# Designing a nanobody against an integration host factor-like domain

A protein surface rich in charges is an awkward thing to bind, because each charge that a binder covers gives up water and needs a partner in return. The target here, an integration host factor-like helix-two turn-helix domain-containing protein from an Actinomycetota bacterium, presents such a surface: a helix lined with acidic side chains, flanked by basic and nonpolar ones. The binder is a nanobody (VHH) of 126 residues. Nothing here has been measured; every structure and every effect is a prediction.

Target sequence: MASAPTTRKTRELLLAEASKLRGQISEMLAEIADEKFSLDDLLNRRQDQVLAQIYVVKVLEKFSKIGKVRAREGLDALHIAHKHRFGDLNAEQANVLLREFKQ

Starting nanobody: EVQLQASGGGLVQAGGSLRLSCAASGRTDDTGPMAWFRQAPGKEREFVTAISWNGGSTSYTDSVKGRFTISRDNAKNTVYLEMNSLKPEDTAVYYCATKSYISGLRRLGEENFDYWGQGTQVTVSS

The two are predicted to dock like this:
Amino acid sequence: MASAPTTRKTRELLLAEASKLRGQISEMLAEIADEKFSLDDLLNRRQDQVLAQIYVVKVLEKFSKIGKVRAREGLDALHIAHKHRFGDLNAEQANVLLREFKQ
Amino acid sequence: EVQLQASGGGLVQAGGSLRLSCAASGRTDDTGPMAWFRQAPGKEREFVTAISWNGGSTSYTDSVKGRFTISRDNAKNTVYLEMNSLKPEDTAVYYCATKSYISGLRRLGEENFDYWGQGTQVTVSS
Repeated sequence: MASAPTTRKTRELLLAEASKLRGQISEMLAEIADEKFSLDDLLNRRQDQVLAQIYVVKVLEKFSKIGKVRAREGLDALHIAHKHRFGDLNAEQANVLLREFKQ
Repeated sequence: EVQLQASGGGLVQAGGSLRLSCAASGRTDDTGPMAWFRQAPGKEREFVTAISWNGGSTSYTDSVKGRFTISRDNAKNTVYLEMNSLKPEDTAVYYCATKSYISGLRRLGEENFDYWGQGTQVTVSS
């Protein structure tokens, strides 16, 4: 095992990883807005290392047929917190989300 | 971890055809696009084509459009590149690559790909 990196080197690695993740999230959200993924596809893959980190409300609002208001109202009706991370959704939550936001 | 194995290269005359395969093993359920890159002698590695994780979208560099076709068989975790009307300038080592997360075809520079195969040589003679 290599010796532990210095505090500056460790900080630089963590900042680089955070920047990479932000870019990956931005890319995924843009592709959802371009309708490259269905909600069903995303729910079936909710454990993906990038998707799992995104708040459910941010994923839903990017679908053109949903938008910001409907995303929030639907989550409220289902008693799912807006800042619930996508990867933390259980199977029941995934099913009710799909039914609520059909298509 | 994903491991990629590219195969199917060889020597072919101009105008000929080849089919490359890229087999993936390991954690493949959630991989992103599968892409082919190539590197000719003395040149930078360049993007050739990519296919989305579900096969619904493809992208091709201009020089291969109409001649190359990418496809995937998710049951076999394998991506294929059908290369037709081959030209001497298609001579290169062809590499397959993928990302460690699901994504579409928006960012296809080589720096965005996390896993790489060893490559397979394609040589097109006149």

Numbering is sequential along each chain and follows no antibody scheme. Substitutions are always in the binder, and each round is compared with the incumbent, the best design up to that point.

In the starting model, the binder's CDR3 loop lies against target Glu27, Glu31 and Asp34 and reaches across to Asp48 and Gln49. From CDR2, binder Trp53 rests against target Phe37, Asp41 and Arg45, while the CDR1 backbone hydrogen-bonds to that same arginine.

## Round 1: R106I

In this binder, R106I is predicted to reduce binding sharply. Binder Arg106, in CDR3, lies along target Ala30 and Glu31, hydrogen-bonds to Glu31 through its backbone and forms a salt bridge with Asp34. With isoleucine, the binder cannot be placed reliably on the target. A short, branched hydrocarbon has neither the reach nor the charge to pair with Asp34, which is the likely cause. The starting design remains the incumbent.

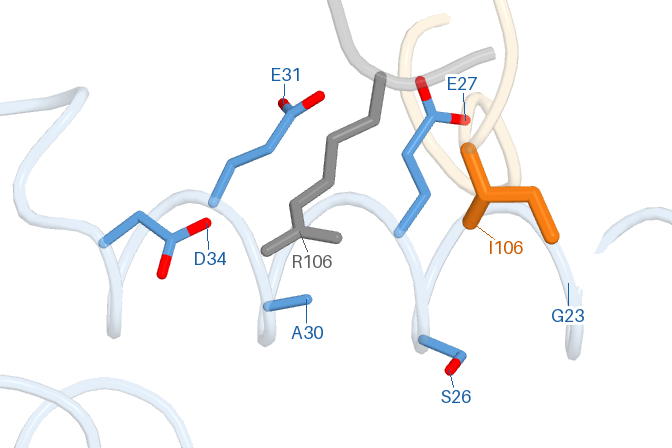
R106I, overlaid on the earlier pose near target Glu27, Ala30, Glu31 and Asp34, with the old side chain gray, the new one orange and target residues blue. These views use one predicted model apiece and draw its polar contacts as dashes; the text follows the consensus of the predictions, so the two can differ.

## Round 2: G104R

Introduced into this binder, G104R is a major setback for predicted binding. Binder Gly104, also in CDR3, makes a backbone hydrogen bond to target Glu31, and the arginine variant has no dependable pose. A positive charge might seem welcome near Glu31 and Asp34, but target Lys36 and Phe37 are close too. Possibly the new charge is repelled by the lysine or poorly solvated beside the ring. The substitution is dropped.

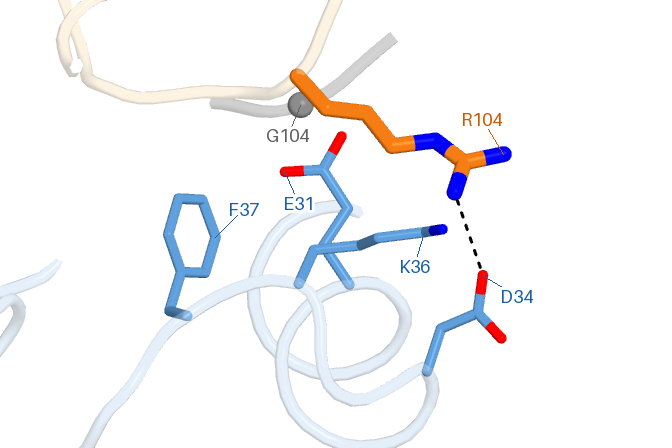
G104R with target Glu31, Asp34, Lys36 and Phe37.

## Round 3: W53Q and R106H

W53Q with R106H makes predicted binding much weaker, and the way the chains meet becomes uncertain. Glutamine gives up the broad ring that binder Trp53 lays against target Phe37, Asp41 and Arg45. Histidine, shorter than arginine and mostly neutral, is a poor candidate for the salt bridge to target Asp34. Either loss could be responsible, and neither substitution is kept.

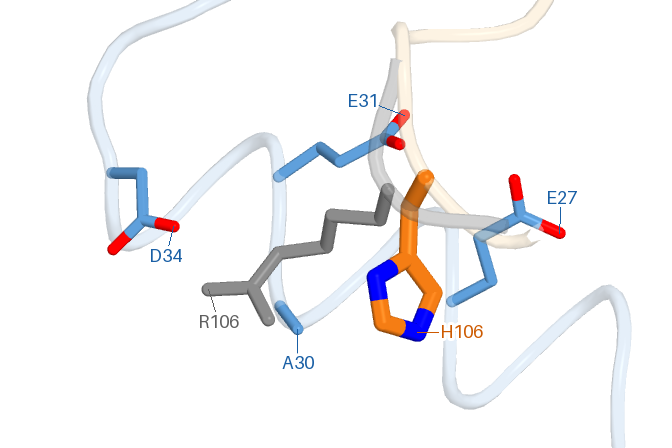
R106H, overlaid on the earlier pose, with target Glu27, Ala30, Glu31 and Asp34.

## Round 4: W53R and R106Y

After W53R and R106Y, modelled binding of the target deteriorates severely. Again no trustworthy complex emerges. Arginine at binder position 53 would bring a positive charge toward target Arg45, while tyrosine at 106 removes the charge that pairs with target Asp34. The variant still has an aromatic ring and an arginine, so their placement seems to matter, although the effects cannot be separated. Both are discarded.

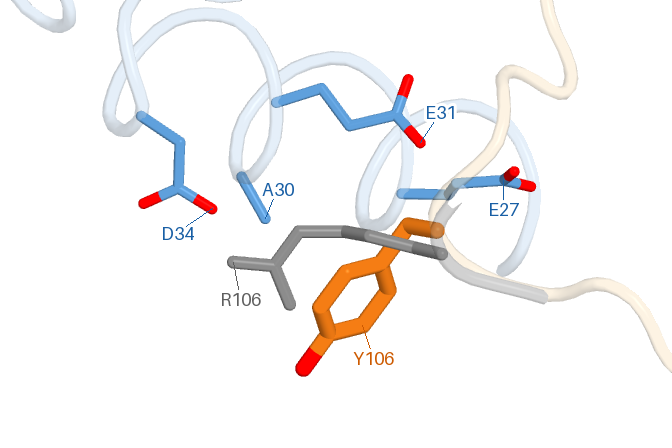
R106Y, overlaid on the earlier pose, with target Glu27, Ala30, Glu31 and Asp34.

## Round 5: D30N and S100A

With D30N and S100A in place, predicted binding stays about level. In CDR1, binder Asp30 only grazes target Arg45, and asparagine makes similarly faint contact with Arg45, Gln47 and Asp48. In CDR3, alanine loses the hydrogen bond from binder Ser100 to target Gln49. That bond may be worth little, since water can replace it, or the two changes may offset each other. The incumbent stands.

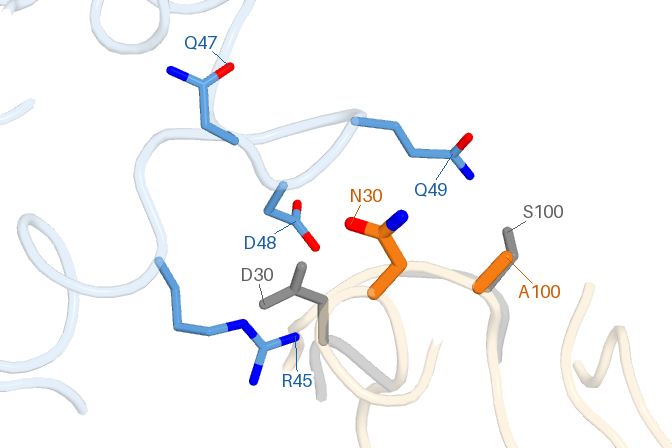
D30N and S100A with target Arg45, Gln47, Asp48 and Gln49.

## Round 6: W53D and K99N

In this binder, W53D with K99N greatly reduces predicted binding, leaving no credible pose. Aspartate replaces the binder's tryptophan ring with a small negative group near target Asp41. Asparagine removes the salt bridge from binder Lys99, in CDR3, to target Glu27. Both look unfavorable, but their shares of the loss are unknown, and neither is retained.

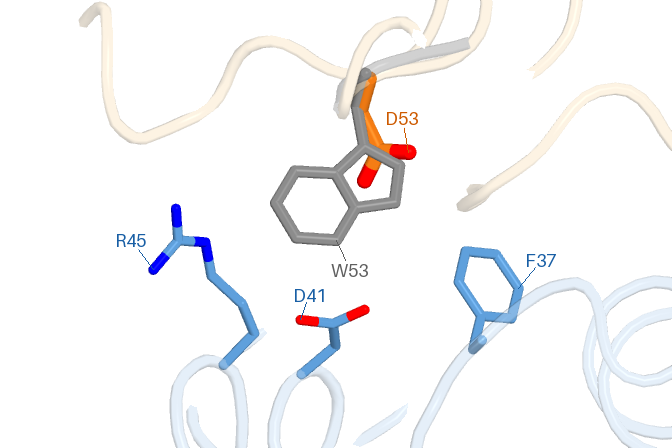
W53D, overlaid on the earlier pose, with target Phe37, Asp41 and Arg45.

## Round 7: D30N and S57E

Introduced into this binder, D30N with S57E is an improvement for predicted binding. Binder Ser57, in CDR2, scarcely reaches target Lys36, whereas the longer glutamate lies against the lysine and forms a salt bridge with it. Binder Asn30 makes no consistent contact. Elsewhere, binder Tyr101 settles against target Glu27, and the backbone hydrogen bond from binder Asp29 to target Arg45 disappears.

The new charge pair is the most plausible source of the gain, though S57E is not tested alone. Both substitutions are carried forward in the new incumbent.

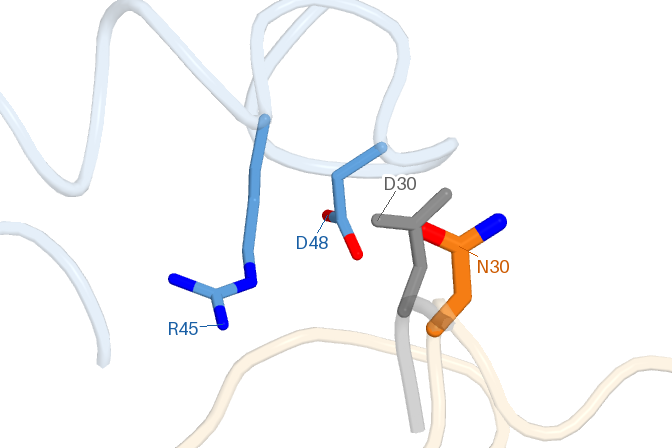
D30N with target Arg45 and Asp48.

## Round 8: S103T

S103T makes predicted binding weaker. In the incumbent, binder Ser103 of CDR3 hydrogen-bonds to target Glu27. Threonine keeps that bond and adds one to Glu31, but binder Arg106 loses contact with target Ala30, and binder Arg107 loses a hydrogen bond to the backbone of target Gly23. The extra methyl group may nudge the loop out of position, costing more than the new bond provides. Serine stays.

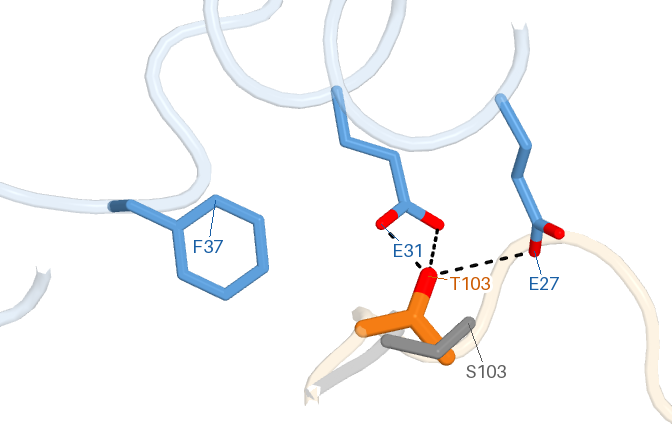
S103T with target Glu27, Glu31 and Phe37.

## Round 9: R107Y

After R107Y, computed binding of the target deteriorates. Binder Arg107 lies along target Glu27 and hydrogen-bonds to the backbone of Gly23. Tyrosine preserves the contact with Glu27 but not the hydrogen bond, and it removes a positive charge beside an acidic helix. Covering this surface is apparently not enough, so arginine is retained.

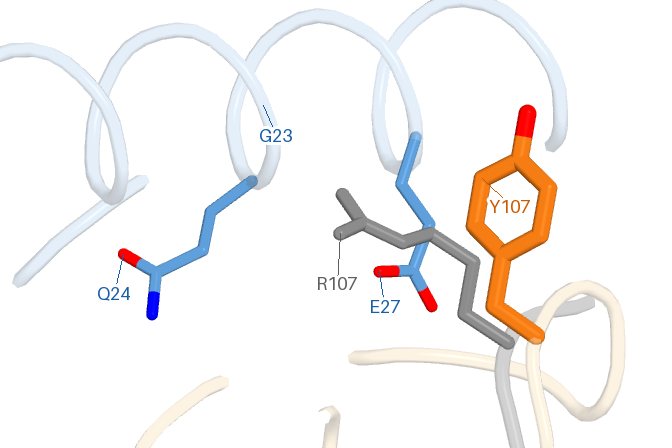
R107Y with target Gly23, Gln24 and Glu27.

## Round 10: S103L

With S103L in place, predicted binding falls steeply. Leucine presses against target Glu27 and Glu31 but cannot hydrogen-bond to them through its side chain. Binder Lys99 loses its salt bridge to Glu27, binder Tyr101 stops resting on that residue, and binder Ile102 parts from target Phe37. New hydrogen bonds from CDR1 and CDR2 to target Arg45 and Asp41 do not compensate.

Together with the threonine result, this suggests that position 103 has little spare room and tolerates nonpolar bulk especially badly. The incumbent is unchanged.

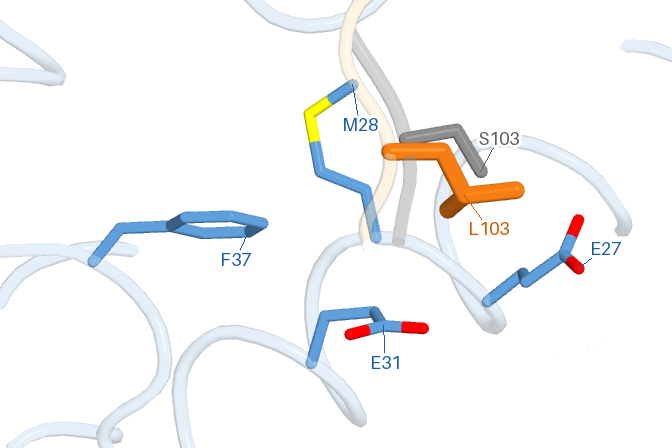
S103L with target Glu27, Met28, Glu31 and Phe37.

## Round 11: D114Y

In this binder, D114Y is expected to reduce binding greatly. Binder Asp114, late in CDR3, forms a salt bridge with target Lys20. Tyrosine lies against the lysine but cannot balance its charge. Binder Tyr101 also loses its nonpolar contact with target Glu27, while binder Ser100 gains a backbone hydrogen bond to target Gln49. The charge pair seems valuable even at the edge of the site, and aspartate stays.

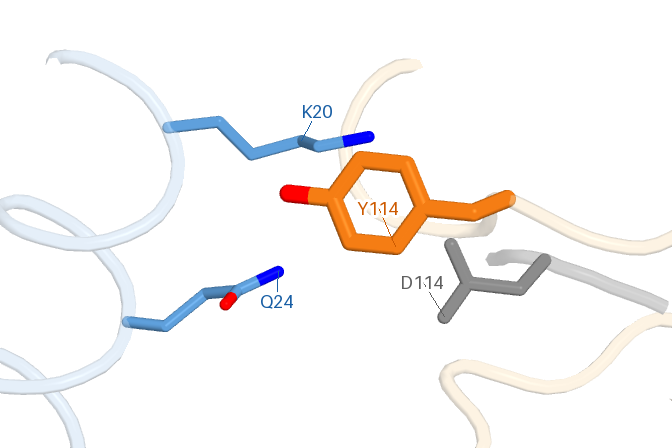
D114Y with target Lys20 and Gln24.

## Round 12: Y101V

Introduced into this binder, Y101V is a serious setback for predicted binding. Binder Tyr101 sets its ring against target Gln24, Glu27 and Val50 and hydrogen-bonds to Glu27. With valine, the binder finds no convincing position. Valine is much smaller and has no hydroxyl, so it presumably fails at both tasks. It is not adopted.

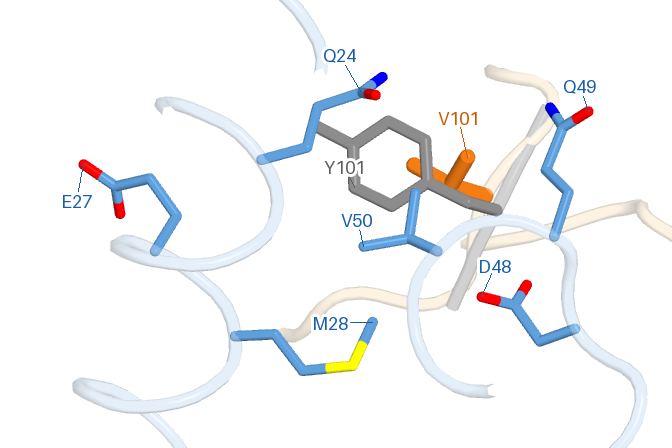
Y101V with target Gln24, Glu27, Met28, Asp48, Gln49 and Val50.

## Round 13: G104F

G104F makes predicted binding much stronger. Phenylalanine preserves the backbone hydrogen bond to target Glu31 and adds a ring that nestles against Glu31, Lys36 and Phe37. Binder Asp29 regains its backbone hydrogen bond to target Arg45, although binder Ser103 loses its bond to target Glu27.

The ring probably fills space that glycine leaves empty, meeting the target's aromatic ring and the hydrocarbon stems of its charged residues. Arginine's poor showing here in round 2 therefore looks like a matter of charge or shape more than size. This variant becomes the incumbent.

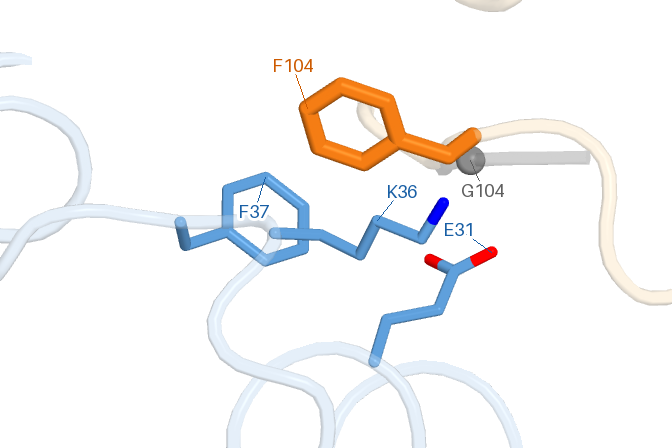
G104F with target Glu31, Lys36 and Phe37.

## Round 14: I102W

After I102W, modelled binding of the target deteriorates markedly. Binder Ile102 sits against target Phe37, Arg45 and Asp48, with a backbone hydrogen bond to Asp48. Tryptophan keeps all of this and extends to target Asp41, Leu42 and Leu51. However, binder Trp53 loses its contacts with Phe37 and Asp41. The two large rings appear to compete for the same surface, and isoleucine is kept.

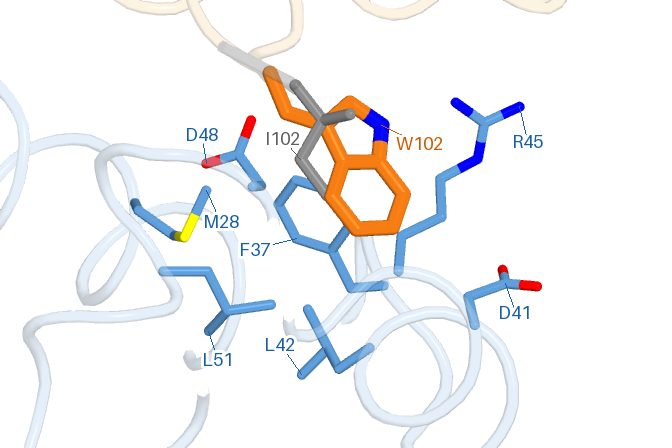
I102W with target Met28, Phe37, Asp41, Leu42, Arg45, Asp48 and Leu51.

## Round 15: R27L and L105G

With R27L and L105G in place, predicted binding falls a long way. Binder Arg27, in CDR1, only brushes target Gln49, and leucine there makes no lasting contact. Binder Leu105 has just a light touch on target Glu31, to which glycine makes a backbone hydrogen bond. Other CDR3 hydrogen bonds form, but binder Phe104 lifts away from target Glu31 and Phe37, and binder Tyr101 from target Glu27.

Leu105 may support the loop's shape in a way that flexible glycine cannot, though R27L could also contribute. Neither is carried forward.

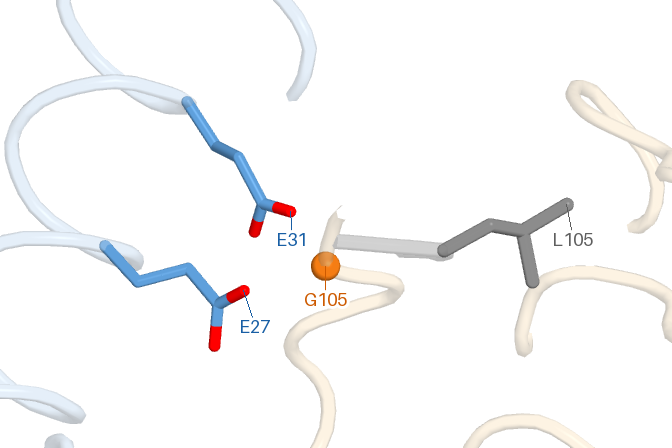
L105G, with the old binder overlaid on the new pose, near target Glu27 and Glu31.

## Round 16: W53E and F104Y

In this binder, W53E with F104Y heavily reduces predicted binding. The binder shifts on the target, and neither new residue holds a stable contact, whereas both original rings touch target Phe37. Binder Asp29 also loses its hydrogen bond to target Arg45. Glutamate would put a negative charge near target Asp41, and tyrosine's hydroxyl may not fit where phenylalanine does. The cause is unresolved, and the incumbent stands.

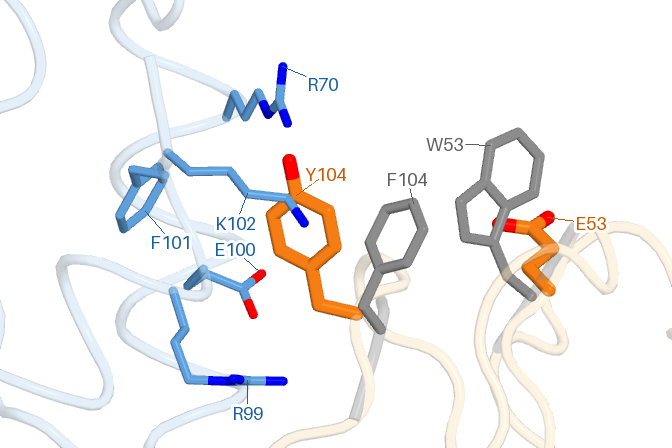
F104Y and W53E, with the old binder overlaid on the new pose, and target Arg70, Arg99, Glu100, Phe101 and Lys102.

## Round 17: R106E

Introduced into this binder, R106E is a large setback for predicted binding. Glutamate forms a salt bridge with target Lys36, but it gives up the one to Asp34 and sits close to the like charge of Glu31. Neighboring binder Arg107 loses its hold on target Gly23 and Glu27. As with isoleucine in round 1, the result suggests that this position needs a long, positive side chain. Arginine stays.

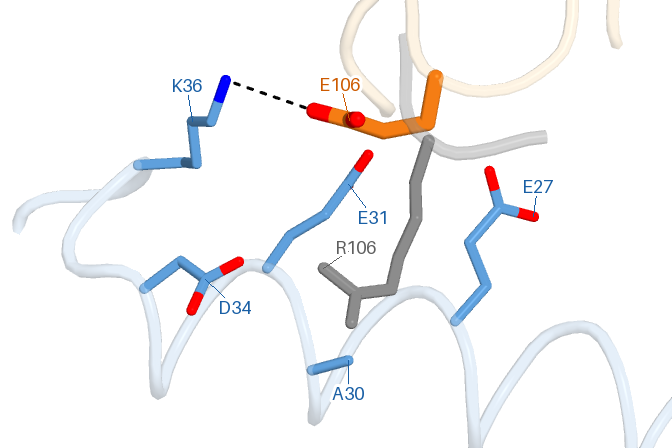
R106E with target Glu27, Ala30, Glu31, Asp34 and Lys36.

## Round 18: N30G and R107G

N30G with R107G makes predicted binding far weaker. In the incumbent, binder Asn30 skims target Arg45 and Gln47 to Gln49, while binder Arg107 hydrogen-bonds to the backbone of target Gly23 and forms a salt bridge with Glu27. The variant adopts a different pose, with Gly30 out of regular contact and Gly107 just grazing target Leu14. Losing the arginine is the likelier cause given round 9, but this pair does not isolate it. Both are rejected.

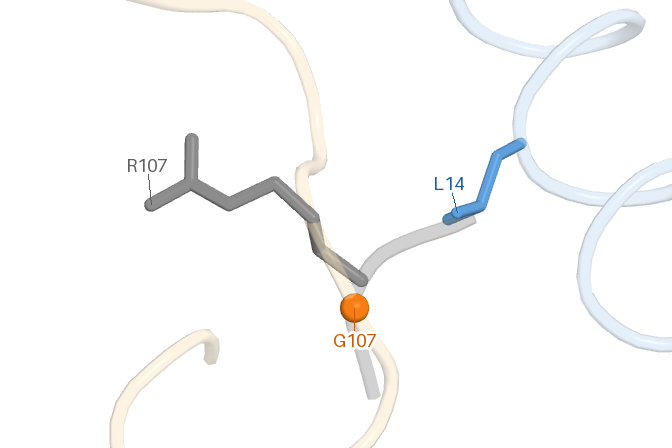
R107G, with the old binder overlaid on the new pose, near target Leu14.

## The resulting design

The best design overall is the one from round 13, which carries D30N, S57E and G104F. It is predicted to bind far better than the starting nanobody, and its interface is modelled with confidence.

Final sequence: EVQLQASGGGLVQAGGSLRLSCAASGRTDNTGPMAWFRQAPGKEREFVTAISWNGGETSYTDSVKGRFTISRDNAKNTVYLEMNSLKPEDTAVYYCATKSYISFLRRLGEENFDYWGQGTQVTVSS

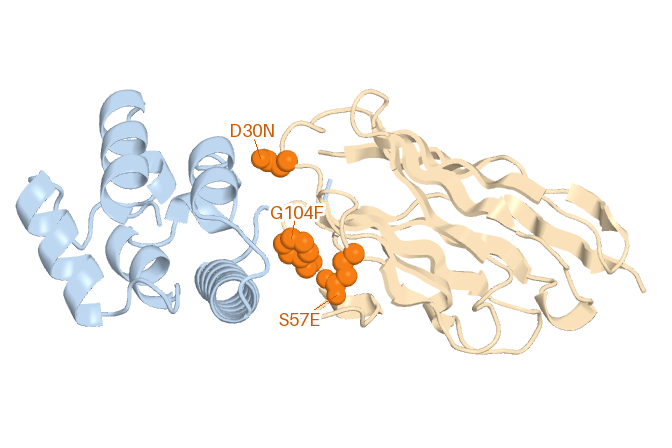
The whole final complex, with the target pale blue, the binder pale orange and the side chains that differ from the start as orange spheres.

## What this target wants from a binder

The predictions favor long, positive side chains along the target's acidic helix: binder Arg106 at Asp34, and binder Arg107 at Glu27 and the Gly23 backbone. Binder Lys99 also pairs with Glu27, though it is never changed alone. At the flanks they favor acids facing the target's lysines, namely binder Asp114 for Lys20 and probably binder Glu57 for Lys36.

Around target Phe37, the models prefer nonpolar side chains that fit together: phenylalanine at binder position 104, isoleucine at 102 and apparently tryptophan at 53, which is only ever replaced alongside another residue. Binder Tyr101 supplies both a ring for target Gln24 and Val50 and a hydroxyl for Glu27. Position 103 does best as a small serine.

The changes to avoid, on these predictions, are removing or reversing the paired charges, placing arginine at 104, shrinking 101, enlarging 102 or 103, and possibly loosening CDR3 with glycine. A new contact is expected to help only when it leaves the important neighboring ones in place.